Designing a minibinder against a ChsH2 OB-fold domain protein

The target is a bacterial ChsH2 C-terminal OB-fold domain-containing protein, possibly just one domain of it.

Target sequence: MAAEKREVILKEGLWSDERSTGGEVQLLGSECLDCGEVFSAPREIGLCGYCQSKNLKSIRLSTRGKIYSYTVIMQRPPVYYQGPVPYAIGFVELPEGVRVETLFTDCNFDDLQIGLEVELVLRKLHQDEAGNDVITYMFRPAA

The site includes a strand running from Tyr68 to Ile73, further strand residues such as Phe91, Arg99 and Glu101, and loop residues including Gln75, Pro77, Tyr80 and Ile114.

Our starting minibinder has 84 residues: GEIVEDVKVYVDEDGNIVRIEREGLEKIDPETLRLAIRASLLTGFPIRLKFNYDDENGEYELELISKEEDGDYLVYKFRVKKIN

Folding the sequences together gives this model.
Amino acid sequence: MAAEKREVILKEGLWSDERSTGGEVQLLGSECLDCGEVFSAPREIGLCGYCQSKNLKSIRLSTRGKIYSYTVIMQRPPVYYQGPVPYAIGFVELPEGVRVETLFTDCNFDDLQIGLEVELVLRKLHQDEAGNDVITYMFRPAA
Amino acid sequence: GEIVEDVKVYVDEDGNIVRIEREGLEKIDPETLRLAIRASLLTGFPIRLKFNYDDENGEYELELISKEEDGDYLVYKFRVKKIN
Repeated sequence: MAAEKREVILKEGLWSDERSTGGEVQLLGSECLDCGEVFSAPREIGLCGYCQSKNLKSIRLSTRGKIYSYTVIMQRPPVYYQGPVPYAIGFVELPEGVRVETLFTDCNFDDLQIGLEVELVLRKLHQDEAGNDVITYMFRPAA
Repeated sequence: GEIVEDVKVYVDEDGNIVRIEREGLEKIDPETLRLAIRASLLTGFPIRLKFNYDDENGEYELELISKEEDGDYLVYKFRVKKIN
């Protein structure tokens, strides 16, 4: 029936979702086995961004980190962002040393601060033209 | 607020940032600066940034000062000021 809503993923390959087997949601990254650098998401070119090695290992990243930088945007950009305003966007630094661009959610944005511990969640960003909920990763203050 | 750096941004005919030139203290990390530049260009408003630099939490504002044509490029000049 057309009244049934579905969830669609904003972009494939950014996280793994092991909740159906008792695990957790984790962002995916890459580790260079030659130099040890860690990168968010799989490398499109298949090369380490630091040393150009092809020796990359897929890894699952930590689910908690600290706010590295952020801004609160009060104005809706007309083109690519279809979620709510105001919104908070910035970078979270994970224990692996990688910085992840993210939206912040489940909080009063006045409570955000550099160094605040945050945790990964999946949340609805907006609905698409077919009425499906578009899901992406976000970070929220940790309990 | 106190001016801490000037940033010149070159944008090609397709709207891509092709060069960023910085003059001053360069307190903002490059990826946060790029995010702020994109946000300012898309919204048309100054962008306030919060980040840590050298164990000091800072609040700064990136503000567009001028826009000029240079051949096939648009050249935007931004000023970064310390807030509080």

Its first helix and third strand supply most of the contacts. Each round makes two binder mutations in the running best, initially this design. All structures and binding effects here are computed estimates that experiments would have to confirm.

1. We put serine in place of Ala39, in the helix, and phenylalanine in place of Leu49, in the third strand. Ala39 grazes target Ile73, and Leu49 grazes target Tyr70 and Thr71. Our model suggests that the pair hinders recognition, so we keep the starting design. No reliable bound structure emerges to explain why.

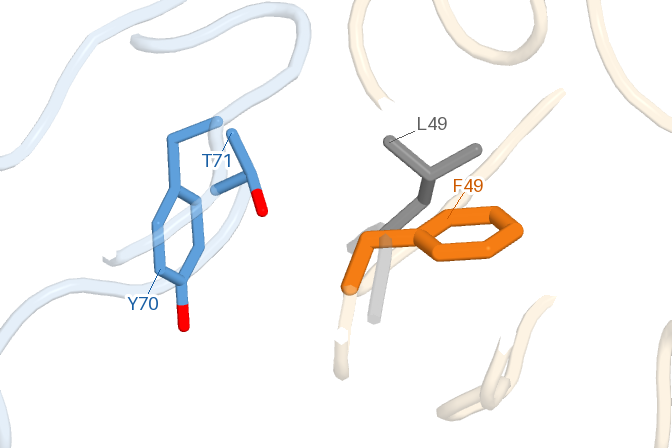
Phenylalanine in place of Leu49 near target Tyr70 and Thr71, with the old side chain gray, the new one orange and target residues blue. Each close-up shows one of several predicted models, with close polar atoms joined by dashes; the text goes by what most predictions agree on, which may be fewer bonds.

2. Next come leucine in place of Asp29 and glycine in place of Phe45, loop residues resting on target Tyr68 and Gln75 respectively. The predicted binding outcome, compared with the running best, is a loss. The binder's placement is uncertain. Glycine may loosen its loop, but either mutation could be responsible.

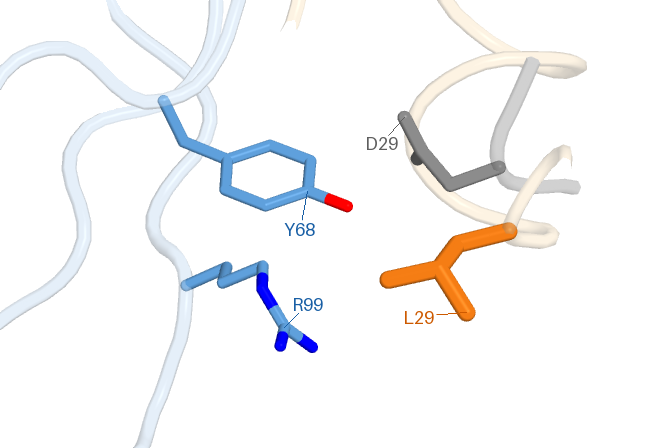
Leucine in place of Asp29, with target Tyr68 and Arg99.

3. We try alanine in place of Leu35 and serine in place of Thr43, both helical. Leu35 nestles against target Ile89, Gly90, Phe91 and Glu101, while Thr43 skims target Ile73, Gln75 and Pro77. The computed guess is that binding weakens greatly. There is no dependable pose, though alanine is plausibly too small to cover leucine's largely nonpolar patch.

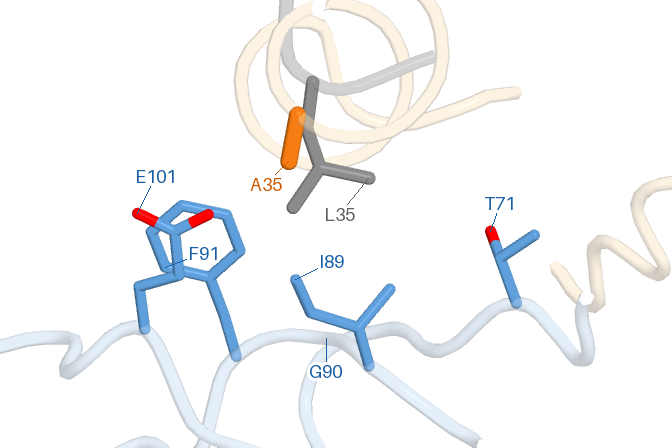
Alanine in place of Leu35, with target Ile89, Gly90, Phe91 and Glu101.

4. This round puts arginine in place of Glu31 and phenylalanine in place of Ile47. From the helix, Glu31 touches target Phe91 and forms a salt bridge with target Arg99; from the third strand, Ile47 meets target Thr71. Our model suggests that recognition suffers badly. The new contacts are uncertain, but arginine could repel Arg99, and phenylalanine could crowd the strand.

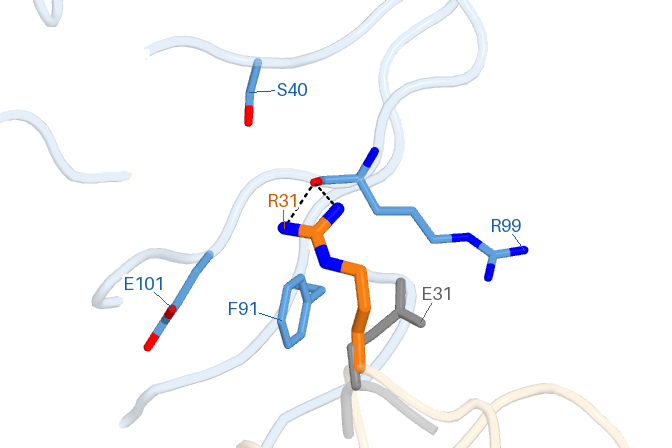
Arginine in place of Glu31, with target Phe91, Arg99 and Glu101.

5. We try glutamine in place of Glu31, the partner of target Phe91 and Arg99, and valine in place of Phe51, a third-strand residue against target Ser69. The predicted outcome is a gain, and both mutations enter the running best. Gln31 keeps Phe91 but gives up the salt bridge. Val51 touches target Tyr68 as well as Ser69, and binder Asn52 gains a backbone hydrogen bond to Tyr68. Compact, strand-favoring valine may help the strands settle together, though its effect is not isolated.

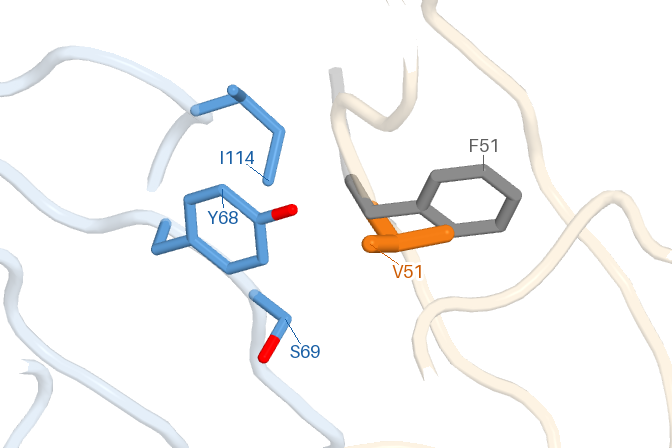
Valine in place of Phe51, with target Tyr68, Ser69 and Ile114.

6. Now we put methionine in place of Asp29 and phenylalanine in place of Val51. Both old residues contact target Tyr68, and Val51 also meets target Ser69. The expectation is much weaker binding. No trustworthy pose results. Restoring the ring may spoil the strand fit, although this is also another loss involving Asp29.

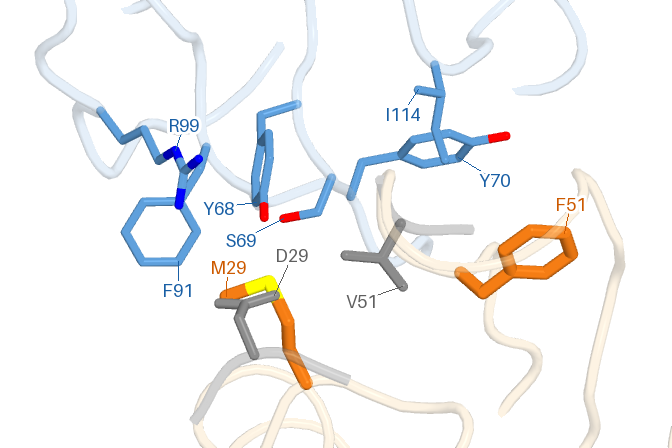
Phenylalanine in place of Val51 and methionine in place of Asp29, with target Tyr68 and Ser69.

7. We put leucine in place of Asn52 and valine in place of Asn57. Asn52 makes backbone hydrogen bonds with target Tyr68, while Asn57, in the fourth strand, only brushes target Ile114. Our model suggests that the pair greatly enhances recognition, and both are carried forward. Leu52 keeps the hydrogen bonds and adds packing against Tyr68, and Val57 sits against Ile114. Nonpolar side chains probably suit these hydrophobic partners better than amides, which are costly to strip of water.

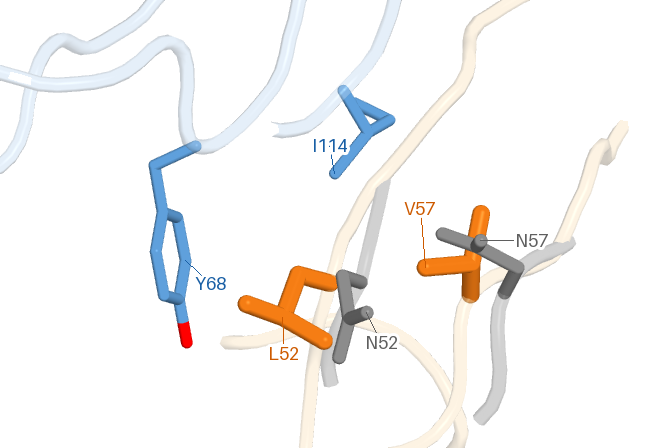
Leucine in place of Asn52 and valine in place of Asn57, with target Tyr68 and Ile114.

8. Next are methionine in place of Leu49, which lightly touches target Tyr70 and Thr71, and leucine in place of Val57, which contacts target Ile114. Against the running best, the predicted outcome is a large loss. Both positions keep their partners, and binder Arg38 even gains a salt bridge to target Glu101, so the contacts do not explain the result.

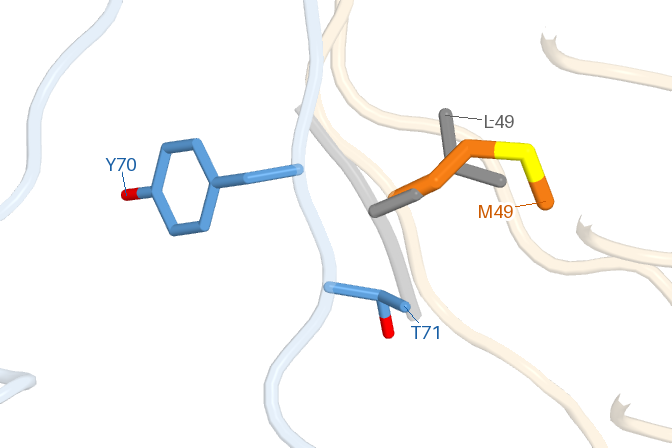
Methionine in place of Leu49, with target Tyr70 and Thr71.

9. We try glutamate in place of Leu42, a helix residue lying against target Tyr80, and glutamine in place of Phe45, beside target Gln75. The computed guess is that binding stays about the same, so the running best stands. Both contacts persist, and Glu42 adds a hydrogen bond to Tyr80. That bond may simply replace one with water, for little net benefit.

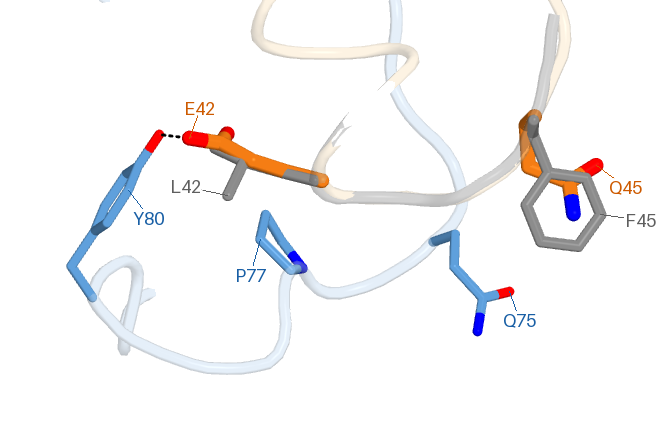
Glutamate in place of Leu42 and glutamine in place of Phe45, with target Gln75 and Tyr80.

10. We put valine in place of Leu35 and tryptophan in place of Lys50. Leu35 covers the patch around target Gly90; Lys50, in the third strand, pairs backbones with target Tyr70 and leans on it and target Ile114. Our model suggests far poorer recognition. Val35 no longer reaches Gly90. Trp50 keeps lysine's contacts and adds target Thr71, but binder Val51 loses target Tyr68. An underfilled patch or a disturbed strand could be the cause.

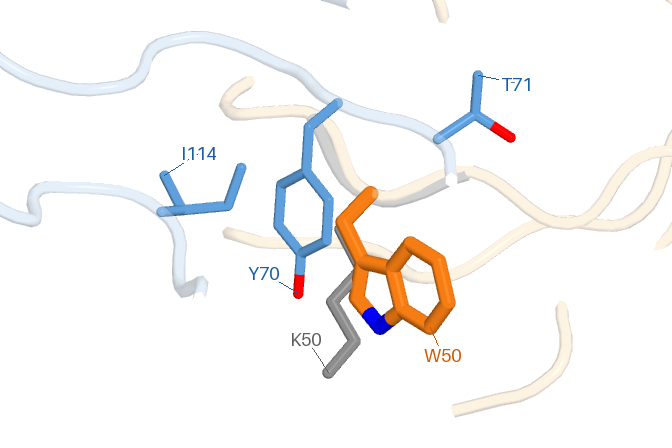
Tryptophan in place of Lys50, with target Tyr70, Thr71 and Ile114.

11. Here we have tryptophan in place of Leu35, on that same patch, and tyrosine in place of Val57, against target Ile114. The predicted binding outcome is a heavy loss. The binder cannot be placed with confidence, and the large rings may overfill spaces that suit leucine and valine.

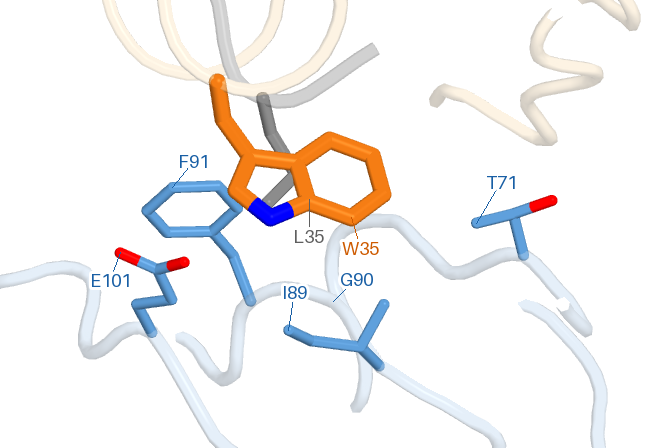
Tryptophan in place of Leu35, with target Ile89, Gly90 and Phe91.

12. We try glutamine in place of Leu42 and lysine in place of Phe45, which touch target Tyr80 and Gln75 respectively. Binding is expected to be essentially unchanged, and neither is kept. Both contacts survive, and binder Arg38 forms a salt bridge with target Glu101. These positions may be exposed enough to accept polar groups.

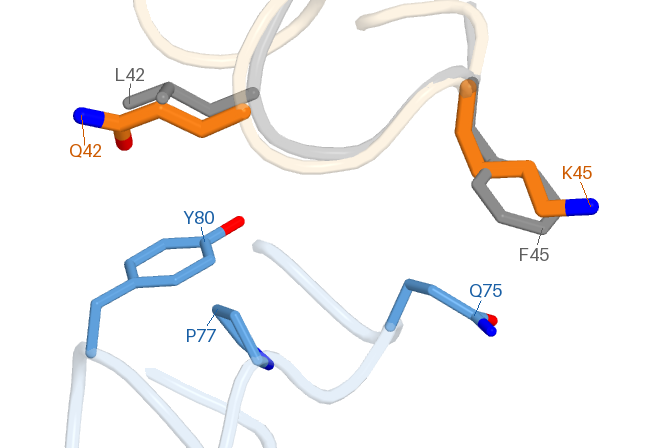
Glutamine in place of Leu42 and lysine in place of Phe45, with target Gln75 and Tyr80.

13. At the same contacts with target Tyr80 and Gln75, we put tryptophan in place of Leu42 and tyrosine in place of Phe45. Our model suggests little effect on recognition, so the running best stays. Trp42 shifts to target Pro77, Tyr45 keeps Gln75, and the salt bridge from binder Arg38 reappears. There seems to be room for bulk here, but no reward.

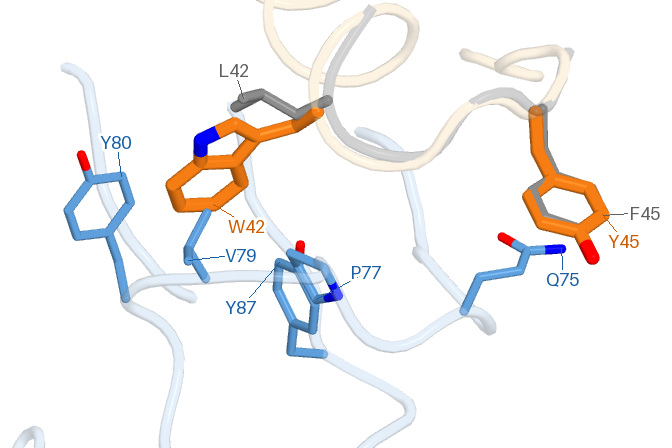
Tryptophan in place of Leu42 and tyrosine in place of Phe45, with target Gln75, Pro77 and Tyr80.

14. Next come leucine in place of Phe45, beside target Gln75, and glutamine in place of Lys50, against target Tyr70 and Ile114. Relative to the running best, the predicted outcome is a large loss. The contacts are unchanged and offer no explanation. Since position 45 tolerates several other side chains, suspicion falls on losing lysine's length or charge.

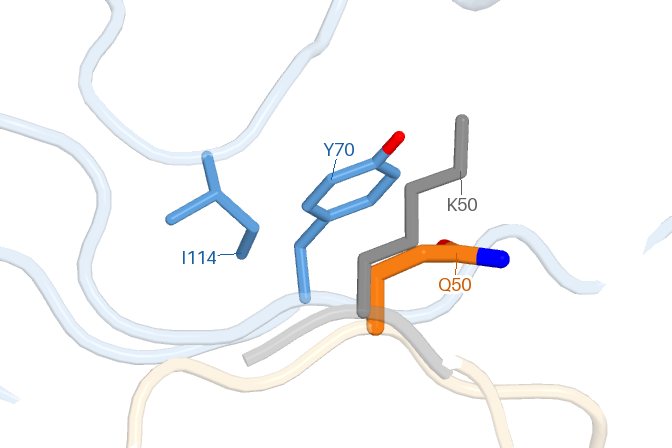
Glutamine in place of Lys50, with target Tyr70 and Ile114.

15. We put asparagine in place of Gln31, which rests on target Phe91, and glutamate in place of Lys50, the partner of target Tyr70 and Ile114. The computed guess is that binding weakens sharply. No reliable complex is obtained. The result fits a preference for lysine, although asparagine may also be too short to reach Phe91.

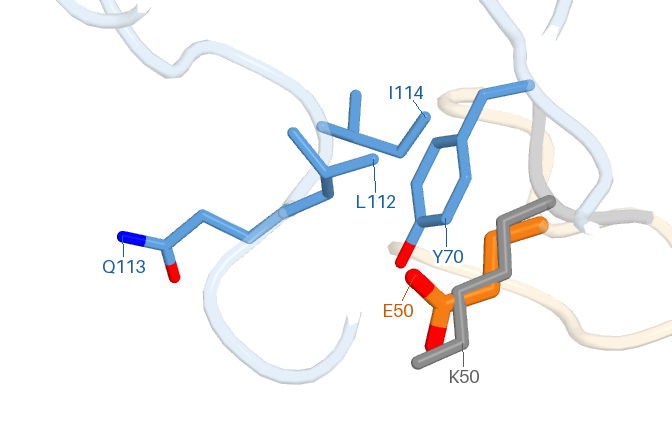
Glutamate in place of Lys50, laid onto the earlier design's pose, with target Tyr70 and Ile114.

16. We try methionine in place of Thr43, which now packs against target Gln75, and phenylalanine in place of Arg48, a third-strand residue with a backbone hydrogen bond to target Thr71. Our model suggests that recognition is severely hindered. With the bound arrangement uncertain, the cause is unresolved; either new side chain might fit poorly.

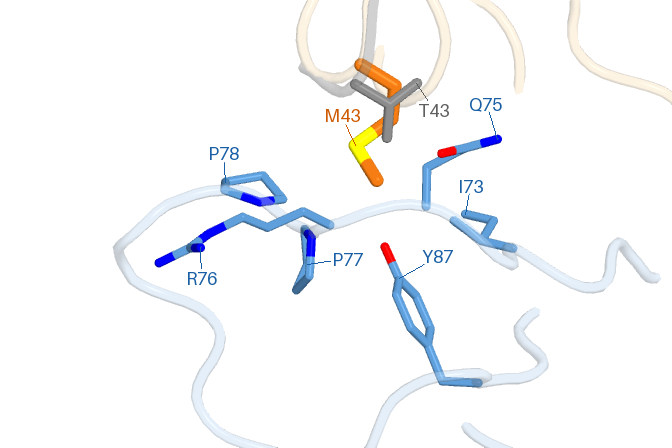
Methionine in place of Thr43, with target Ile73, Gln75 and Pro77.

17. We put serine in place of Gly24, a loop residue without a lasting target contact, and proline in place of Leu52, which packs and hydrogen bonds with target Tyr68. The predicted outcome is a wash, and neither is adopted. Pro52, lacking a backbone NH, loses the hydrogen bonds but touches both Tyr68 and target Ile114. Binder Lys50 loses Ile114 and binder Val51 loses Tyr68, while binder Thr43 gains target Pro77. The new packing may offset these losses.

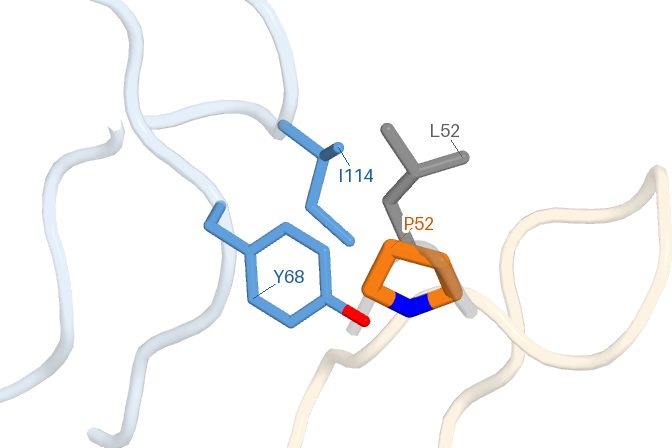
Proline in place of Leu52, with target Tyr68 and Ile114.

The overall best is the design from round 7, carrying Gln31, Val51, Leu52 and Val57. It is predicted to bind far better than the start, with a confidently modelled interface.

Final sequence: GEIVEDVKVYVDEDGNIVRIEREGLEKIDPQTLRLAIRASLLTGFPIRLKVLYDDEVGEYELELISKEEDGDYLVYKFRVKKIN

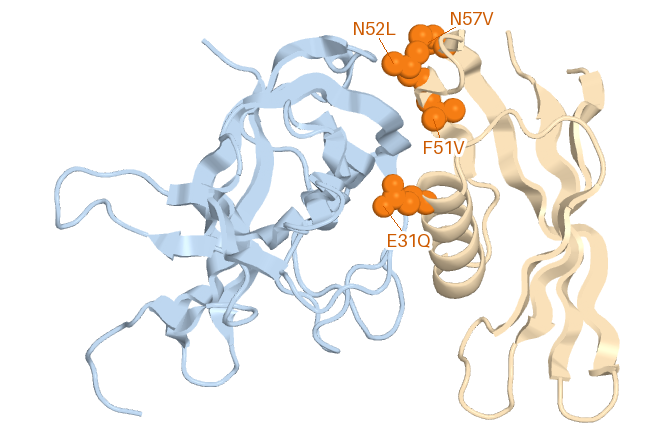
The final complex, with the target pale blue, the binder pale orange and side chains that differ from the start as orange spheres.

What does this target want? The predictions favor a binder strand that makes backbone hydrogen bonds along target Tyr68, Tyr70 and Thr71, supported by modest nonpolar side chains: binder Val51 and Leu52 at target Tyr68, and binder Val57 at target Ile114. They also favor binder Lys50 across Tyr70 and Ile114. On the binder's helix, they favor Leu35 over target Ile89 to Phe91 and Gln31 against Phe91, with the unmutated Thr32 hydrogen bonding to target Ser69. Because the mutations come in pairs, each individual preference is an inference.

The predictions argue against shrinking or enlarging binder Leu35, replacing Lys50, or adding bulk at positions 51 and 57. Binder Asp29, Thr43, Ile47, Arg48 and Leu49 also seem safer left alone. Binder positions 42 and 45 accept polar, charged and aromatic side chains with little predicted change, so they offer the most freedom at this interface.